# Reshaping a Three-Helix Minibinder Against the G39P N-Terminal Domain

The surface covered here is built mostly from helices, and it is mixed in character. Greasy and aromatic side chains form patches that a binder can pack against, while acids and bases around them offer partners for charged groups. One loop lies at the edge. The protein is the replicative helicase inhibitor G39P N-terminal domain-containing protein from Eubacteriales, and its chain reads as follows.

Target sequence: MNTKEFAVFADRIKTAYPKDNLLATGDQMDWWYELLGDIPFQVAIMALKKYALSNKFPPAISDLRLYAADLMETRIPDADEAWGEVNMAVRRYGYMREAEALKSLSGPVRRAVERTGWQNICQSPYDQVNTLKAQFRGAYEAEQRRAVEFHKMPEHLKIEQAGIQPEAALPMMEDQK

The binder is a 63-residue minibinder with three helices. Helices 1 and 3 face the target.

Starting binder sequence: MSKEEKFKKARKEFYDELIEDAKRKGQKELAEEVERLFEKGEYTPELRELASELIDKVYILNN

Modelled complex:
Amino acid sequence: MNTKEFAVFADRIKTAYPKDNLLATGDQMDWWYELLGDIPFQVAIMALKKYALSNKFPPAISDLRLYAADLMETRIPDADEAWGEVNMAVRRYGYMREAEALKSLSGPVRRAVERTGWQNICQSPYDQVNTLKAQFRGAYEAEQRRAVEFHKMPEHLKIEQAGIQPEAALPMMEDQK
Amino acid sequence: MSKEEKFKKARKEFYDELIEDAKRKGQKELAEEVERLFEKGEYTPELRELASELIDKVYILNN
Repeated sequence: MNTKEFAVFADRIKTAYPKDNLLATGDQMDWWYELLGDIPFQVAIMALKKYALSNKFPPAISDLRLYAADLMETRIPDADEAWGEVNMAVRRYGYMREAEALKSLSGPVRRAVERTGWQNICQSPYDQVNTLKAQFRGAYEAEQRRAVEFHKMPEHLKIEQAGIQPEAALPMMEDQK
Repeated sequence: MSKEEKFKKARKEFYDELIEDAKRKGQKELAEEVERLFEKGEYTPELRELASELIDKVYILNN
């Protein structure tokens, strides 16, 4: 979500909870933008709608992040579902149609297949299938964790927690405040 | 520029872009109504409701 989208999202919060004087100051707007600004605008709007239908009181930042993460997580298959999706793609497209097969896979599944190797999966000898499934599961669970953590943790906090100075982010972050 | 002015400017820019996008996407009548209300009075409940409808039609895509 960019600054323009966030300003409008904040108005939606104030409209939903008009008596609570939410986000009344520029400091409050900056703080909420730091912690919510990495959420896609469409997801943030849907998370707010879902929260407001179920809750009388205004959301905290953590409530909005939880609802946004839940909306994103329901589209991430577990490792067994992901392996089933891969096997269906192998049956449908086969070795020669890699580009079409990869295009049919969800983002995390596709990336795990790219790390494991489409040709390795398609051409694996019968006695190596369990080893290959384990390699795929390891790659997929890493992608699944990245997808979940990305949606729960603001981007700038991930950088600060890692102790790495952002190459070009410091002046831009100061300018936004 | 103050933090409050920053977000007020950003909001205005969003609505200007929304109105132009909405006209291109066949929502001209609703876009013109939102534009008229925006000029008349800032951020009224009526404006916010119509703008929310327009946002849903133009940007959310799954209304």

On the target, the nonpolar part of the site includes F6, A7, V8, M29 and F41. The acids D11, D27 and D30 and the bases K4, R12 and K49 supply the charge. On the binder, helix 1 brings K3, E4, K6, F7, A10, R11, E13, F14 and E17 to this surface, and helix 3 brings S52, I55, D56, Y59 and I60.

Every structure and every verdict below is computed; none of it was measured in a laboratory. Each candidate is compared with the template, meaning the best design so far, and a change is carried forward only if the candidate becomes the new template.

## A10M

The first candidate lengthens a small side chain in the middle of the binder's helix 1, replacing alanine with methionine. It is predicted to bind worse than the starting design, which remains the template. A10 packs on the target's T3 and K4, and M10 still does. The differences lie nearby: binder residue E4 no longer packs on G26, K6 loses its salt bridge with D30, and F7 loses its contact with T3, while Y59 gains one with F41. A likely reason is that the bulkier side chain fits only at its neighbors' expense.

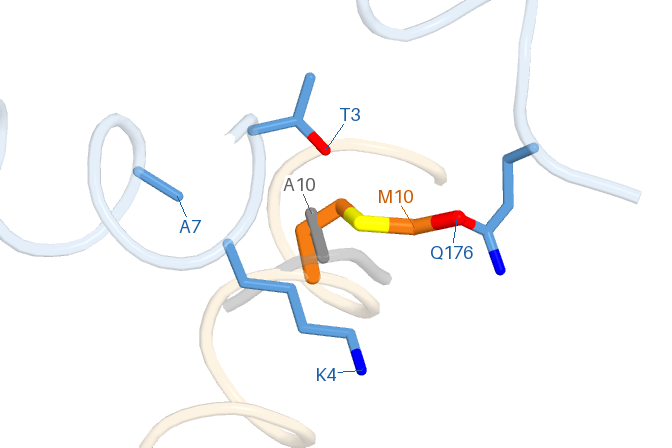
Close-up of A10M, with the old side chain in gray, the new one in orange and the target's T3, K4, A7 and Q176 in blue. The close-ups each come from a single predicted structure, whose polar contacts are dashed; some don't hold up in repeat predictions, and the text doesn't count them.

## Y15Q

Next, the tyrosine at position 15 of helix 1 becomes glutamine, again in the starting design. The predicted effect is negative, and the template stands. Y15 makes only a marginal contact with the target's V8, and the model does not place Q15 reliably. Glutamine gives up an aromatic ring for a polar chain, which probably suits a nonpolar neighbor less well, though so light a contact may not account for the whole loss.

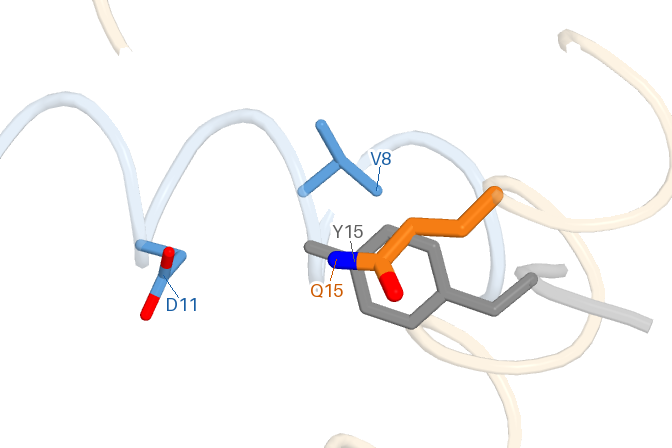
Close-up of Y15Q, showing the target's V8 and D11.

## R48K

On helix 3, arginine 48 gives way to lysine. Predicted binding is unchanged, so the starting design is kept. R48 sits at the fringe of the site, just reaching the target's T15, and K48 does the same. Both side chains are long and positively charged, so this swap presumably alters little that the target can sense.

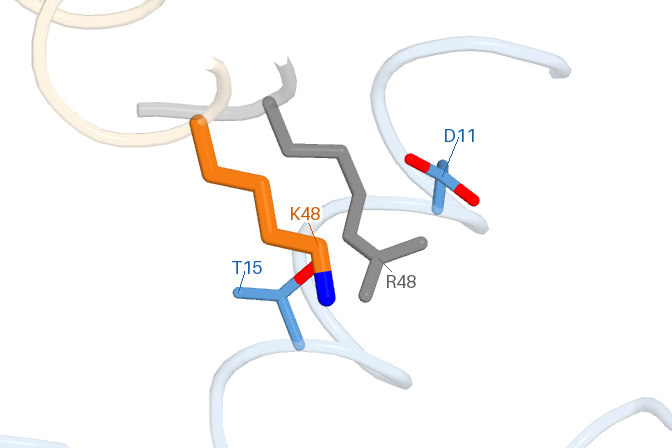
Close-up of R48K, showing the target's D11 and T15.

## F14L

Phenylalanine 14, on the target-facing side of helix 1, is replaced by leucine. This candidate is predicted to destabilize the complex relative to the template, which is still the starting design. F14 packs on four target residues, K4, E5, V8 and F41, making it one of the binder's broadest contacts. No dependable position is predicted for L14, so its own contacts cannot be listed. Leucine is also nonpolar, but it is smaller and has no aromatic ring; the loss suggests that greasiness alone is not enough here.

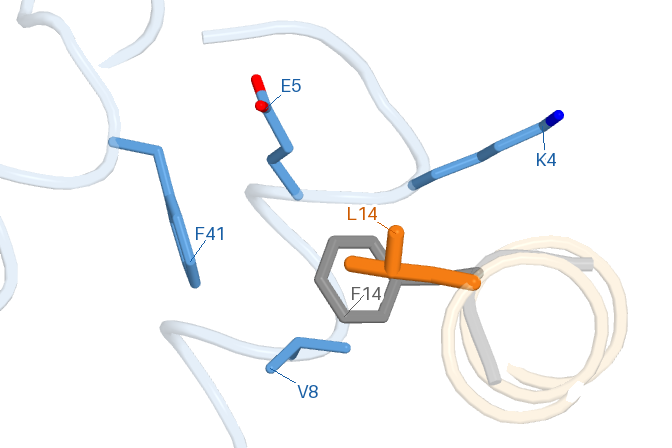
Close-up of F14L, showing the target's K4, E5, V8 and F41.

## D56L

Here an acid on helix 3, aspartate 56, becomes leucine. Computed binding goes down, and the change is dropped. In the template, D56 forms salt bridges with two target bases, R12 and K49. The new side chain's placement is uncertain, but leucine has no charge and cannot form a salt bridge with either one. Losing that pairing is the probable cause.

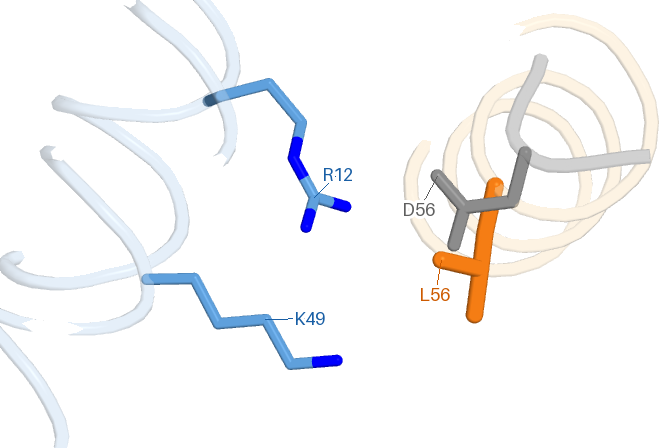
Close-up of D56L, showing the target's R12 and K49.

## F7K/R11K

Two changes are made together on helix 1 of the starting design: phenylalanine 7 and arginine 11 both become lysine. The candidate is predicted to bind far worse, and the template does not move. F7 packs on the target's T3, F6, A7, M29 and D30, while R11 packs on D11 and forms a salt bridge with it. Neither lysine is positioned with confidence. K7 puts a charge where an aromatic ring met a largely nonpolar patch, which may well be costly, whereas K11 at least keeps its positive charge. Still, the pair was tested only as a pair, so the loss cannot be divided between them.

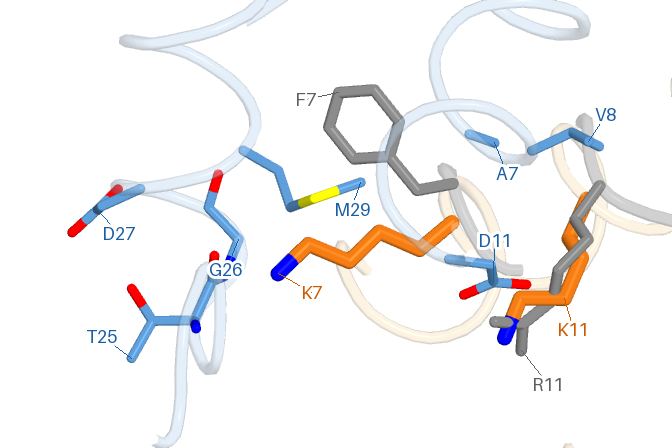
Close-up of F7K/R11K, with the variant laid onto the earlier design's pose and the target's A7, V8, D11, T25, G26, D27 and M29 shown.

## Y59R

Tyrosine 59, near the end of helix 3, is exchanged for arginine. The predicted effect is negative, and the starting design stays in place. The one contact listed for Y59 is a hydrogen bond from its backbone to the target's Q42, and R59 has no trustworthy position in the model. Because that bond does not involve the tyrosine side chain, the contacts do not explain why arginine does worse.

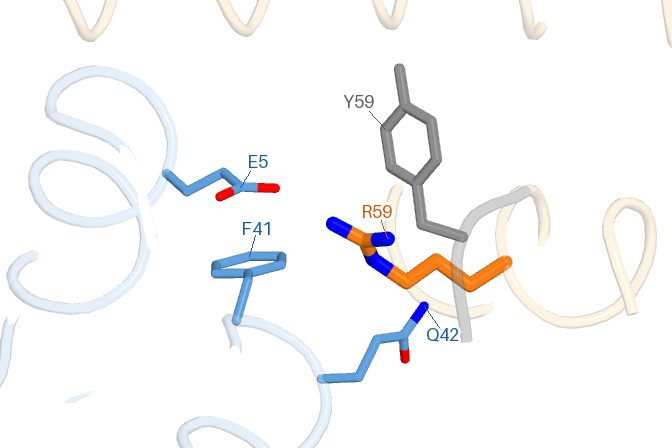
Close-up of Y59R, showing the target's E5, F41 and Q42.

## K3F

At the start of helix 1, lysine 3 becomes phenylalanine. Predicted binding is unchanged, and the template is retained, but the contacts are quite different. K3 packs on the target's G26, D27 and D30 and forms salt bridges with the two acids. F3 instead packs on T25, G26, M29 and M173. Around it, K6 exchanges its salt bridge with D30 for packing on M173 and a hydrogen bond to that residue's backbone; E4 loses its contacts with G26, and Y59 gains packing on F41. New nonpolar contacts may roughly offset the lost charge pairs.

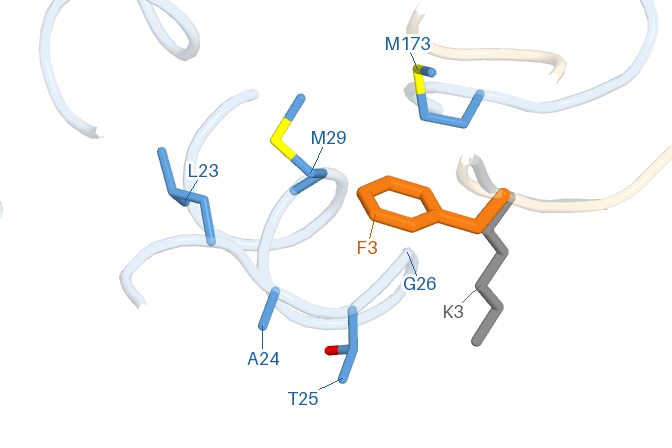
Close-up of K3F, with the old binder laid onto the new pose and the target's L23, A24, T25, G26, M29 and M173 shown.

## Y59D

Position 59 is changed again, this time from tyrosine to aspartate in the starting design. The candidate is predicted to bind worse, so tyrosine stays. As before, the template's listed contact is the backbone hydrogen bond to the target's Q42, and the new residue cannot be placed with confidence. A basic and an acidic side chain have now both lowered predicted binding here, so the sign of the charge does not seem to be the deciding factor. The contacts give no clearer reason.

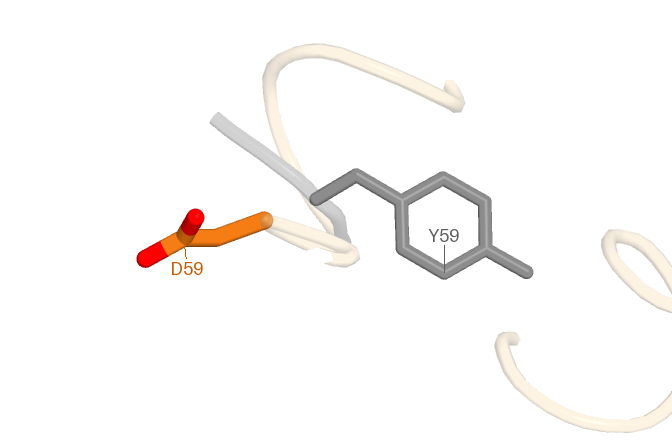
Close-up of Y59D, where no target residue is close enough to be drawn.

## F7L/E13I

Another pair on helix 1 turns phenylalanine 7 into leucine and glutamate 13 into isoleucine. Together they are predicted to destabilize the complex severely, and neither is kept. F7 covers the target's T3, F6, A7, M29 and D30, while E13 packs on K4. Both replacements lack a reliable pose. Leucine is nonpolar but smaller than phenylalanine and not aromatic, which may weaken packing on the patch; isoleucine removes a negative charge beside a lysine. Either change, or both, could be responsible.

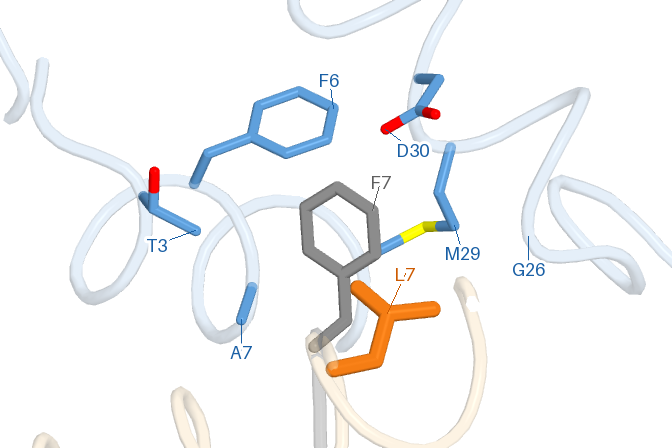
Close-up of the F7L part of the pair, with the variant laid onto the earlier design's pose and the target's T3, F6, A7, G26, M29 and D30 shown.

## K3E

Lysine 3 is revisited, and its charge is reversed by a change to glutamate. Predicted binding is reduced, and the starting design remains the template. K3 has salt bridges with the target's D27 and D30. E3 has no confident placement, but an acid near two other acids should be repelled by them. That reading also fits K3F, which gave up the positive charge without adding a negative one and held its predicted binding.

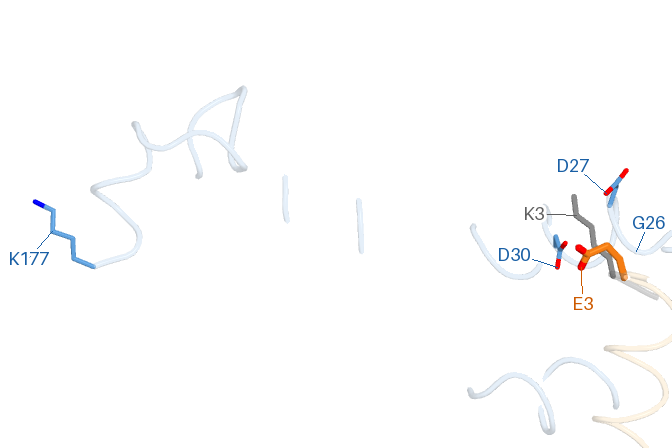
Close-up of K3E, showing the target's G26, D27, D30 and K177.

## E13Q

Glutamate 13 is changed alone, to glutamine, a side chain of nearly the same size without the charge. Predicted binding is unchanged, and the template keeps its glutamate. E13 packs on the target's K4, and so does Q13. The negative charge therefore appears to matter little at this position. This does not clear isoleucine, which differs from glutamine in shape and polarity and was tried only alongside F7L.

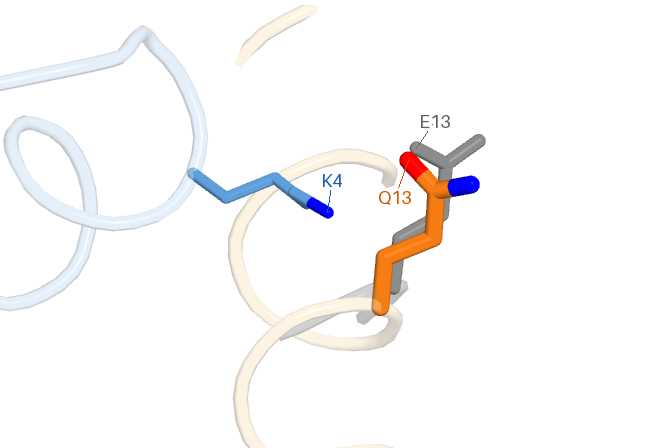
Close-up of E13Q, showing the target's K4.

## I55V

On helix 3, isoleucine 55 is trimmed to valine, a slightly smaller nonpolar side chain. This change is predicted to stabilize the complex, and the candidate becomes the new template. The local contact looks the same: I55 packs on the target's F41, and V55 does too. Elsewhere, E4 loses both its packing on G26 and its hydrogen bond to that residue's backbone. Nothing in these contacts accounts for the gain.

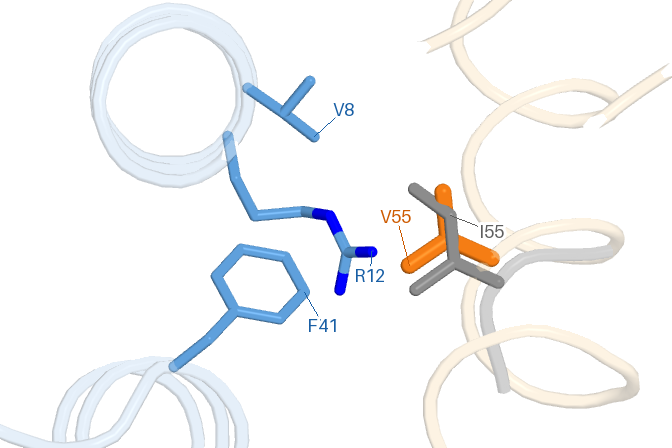
Close-up of I55V, showing the target's V8, R12 and F41.

## R48I

With V55 in place, arginine 48 is changed to isoleucine, exchanging a long, charged side chain for a compact, nonpolar one. Predicted binding is improved, and I48 joins V55 in the template. R48 packs on the target's T15, whereas I48 packs on D11. Binder residue E4 regains its packing on G26 and its hydrogen bond to the G26 backbone, while Y43 loses its packing on D11 and its hydrogen bond to it. With contacts both won and lost, and an acid as the new neighbor of a nonpolar side chain, the source of the improvement is unclear.

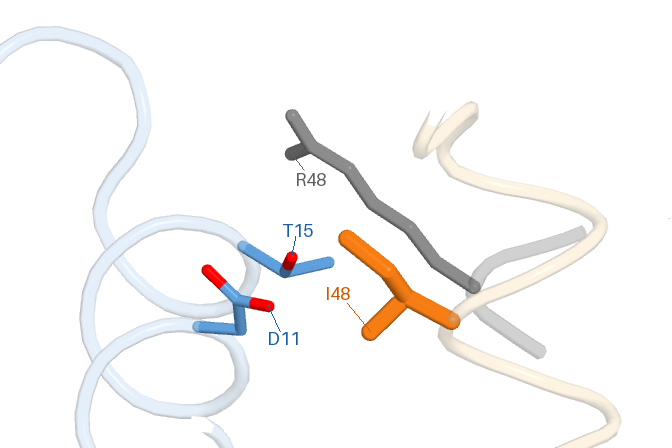
Close-up of R48I, showing the target's D11 and T15.

## Y59H

Tyrosine 59 is now replaced by histidine, in the template carrying V55 and I48. The candidate is predicted to bind far worse and is set aside. Judged by this residue alone, that is surprising: H59 packs on the target's Q42 and hydrogen-bonds to it, where Y59 had only its backbone hydrogen bond. The neighbors fare badly, however. V55 no longer packs on F41, D56 loses its salt bridge with R12, and I60 loses its packing on Q42. The local gain probably does not repay those losses.

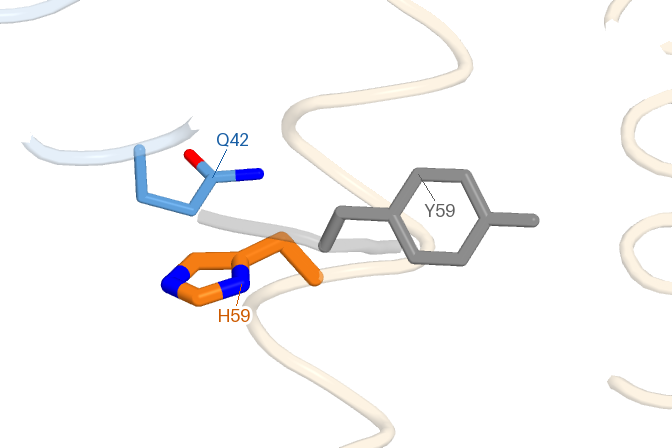
Close-up of Y59H, showing the target's Q42.

## F7W

Phenylalanine 7 becomes tryptophan, a larger aromatic side chain that can also hydrogen-bond. The predicted effect is positive, and W7 enters the template beside I48 and V55. In this template F7 packs on the target's F6, M29 and D30. W7 packs on T3, F6, A7, M29 and Y33, and hydrogen-bonds to D30. Greater aromatic surface over a mostly nonpolar patch, plus a polar link to the acid at its border, is a plausible explanation.

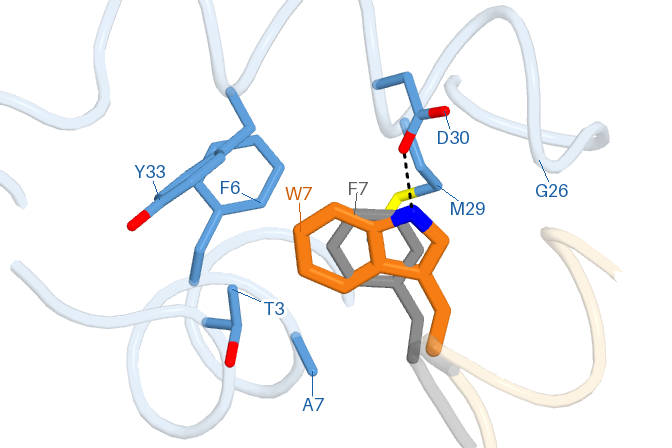
Close-up of F7W, showing the target's T3, F6, A7, G26, M29, D30 and Y33.

## K3A/F38H

Two distant changes come together: lysine 3 on helix 1 becomes alanine, and phenylalanine 38 on helix 2 becomes histidine. The pair is predicted to bind better, and both enter the template. K3 packs on the target's G26 and D27 and forms salt bridges with D27 and D30; A3 keeps only the packing on G26. Position 38 has no steady contact with the target before or after. The lost salt bridges do not explain a gain, and the two changes were not separated, so neither can claim it.

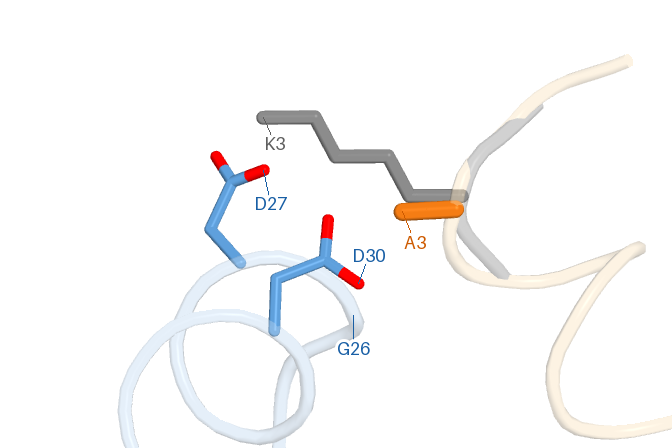
Close-up of the K3A part of the pair, showing the target's G26, D27 and D30.

## D56S

Aspartate 56 is tested again, now as serine, in the template with A3, W7, H38, I48 and V55. Computed binding goes down, and the aspartate stays. D56 forms salt bridges with the target's R12 and K49, but S56 only grazes K49. The backbone hydrogen bond from binder residue S52 to R12 disappears as well. Serine is polar but uncharged, so, as with leucine, the missing negative charge is the likeliest cause.

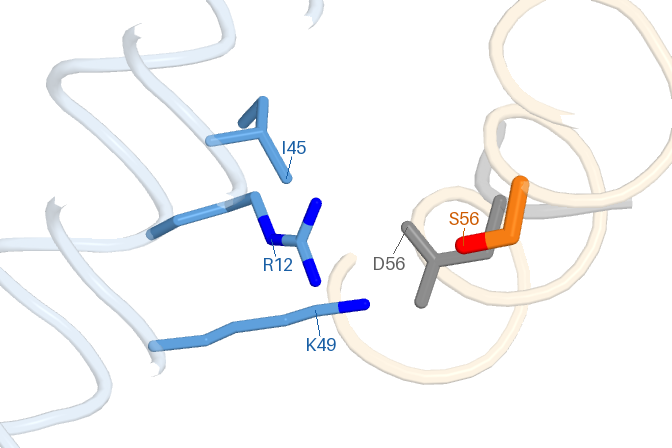
Close-up of D56S, showing the target's R12, I45 and K49.

## W7E/R11M

In the same template, tryptophan 7 becomes glutamate and arginine 11 becomes methionine. This pair is predicted to bind far worse, and the template is untouched. W7 packs on the target's T3, F6, A7, G26, M29 and Y33 and hydrogen-bonds to D30, while R11 forms a salt bridge with D11. Neither new side chain has a confident pose. An acid at position 7 would suit neither the nonpolar patch nor nearby D30, and methionine cannot pair with D11 through charge. Both effects are plausible, but their shares are unknown.

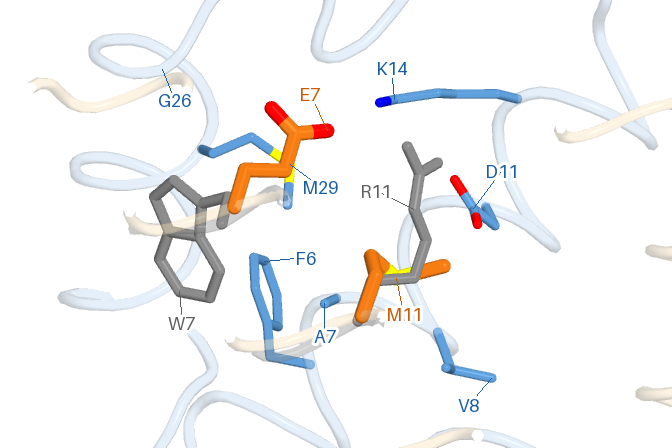
Close-up of W7E/R11M, with the variant laid onto the earlier design's pose and the target's F6, A7, V8, D11, K14, G26 and M29 shown.

## The resulting design

The best design overall is the template that came out of K3A/F38H. It carries K3A, F7W, F38H, R48I and I55V, and it is predicted to bind far better than the starting design, with a confidently modelled interface.

Final binder sequence: MSAEEKWKKARKEFYDELIEDAKRKGQKELAEEVERLHEKGEYTPELIELASELVDKVYILNN

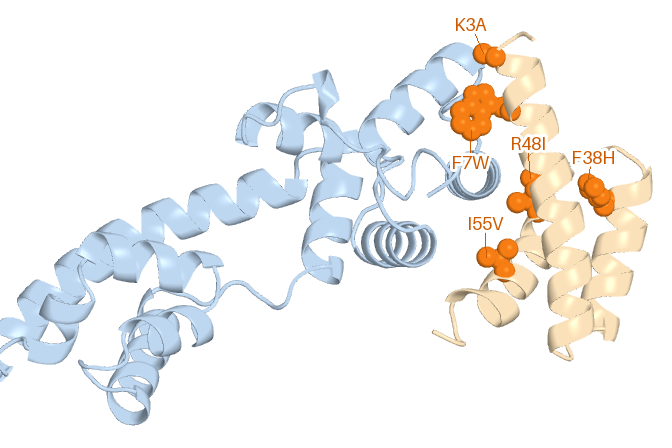
The whole final complex, with the target in pale blue, the binder in pale orange and the side chains that differ from the start as orange spheres.

## What this target wants from a binder

The predictions favor a large aromatic side chain at binder position 7, over the target's F6, A7 and M29. Tryptophan improves on phenylalanine there. Lysine, leucine and glutamate all appeared in candidates with large predicted losses, though always with a second change. Position 14 also favors an aromatic: phenylalanine spans K4, E5, V8 and F41, and leucine is predicted to be worse. At position 15, tyrosine is preferred to glutamine, and at position 10, beside T3 and K4, small alanine is preferred to bulkier methionine.

Charge matters most clearly at position 56. An acid there can pair with the target's R12 and K49, and both uncharged replacements lower predicted binding. R11 faces D11, so a basic residue is a sensible choice, but its changes were never tested apart from those at position 7. Position 3 is more tolerant: phenylalanine holds predicted binding level, and alanine belongs to an improved pair. What to avoid there is an acid, facing D27 and D30. At position 13, glutamate and glutamine are predicted to be equivalent next to K4.

On helix 3, the predictions favor valine over isoleucine at position 55, against F41, and isoleucine over arginine at position 48, though the contacts explain neither preference. Tyrosine 59 is best left alone, since arginine, aspartate and histidine all reduce predicted binding. E4, K6, E17, S52 and I60 also touch the target in the final model, but they were never changed, so their importance remains untested.

The broader lesson is to fill the nonpolar patch with aromatic rings, to set an acid opposite R12 and K49, and to keep acids away from D27 and D30. It also pays to look beyond the altered residue: with A10M and Y59H, the new side chain held or gained contacts of its own while its neighbors lost theirs.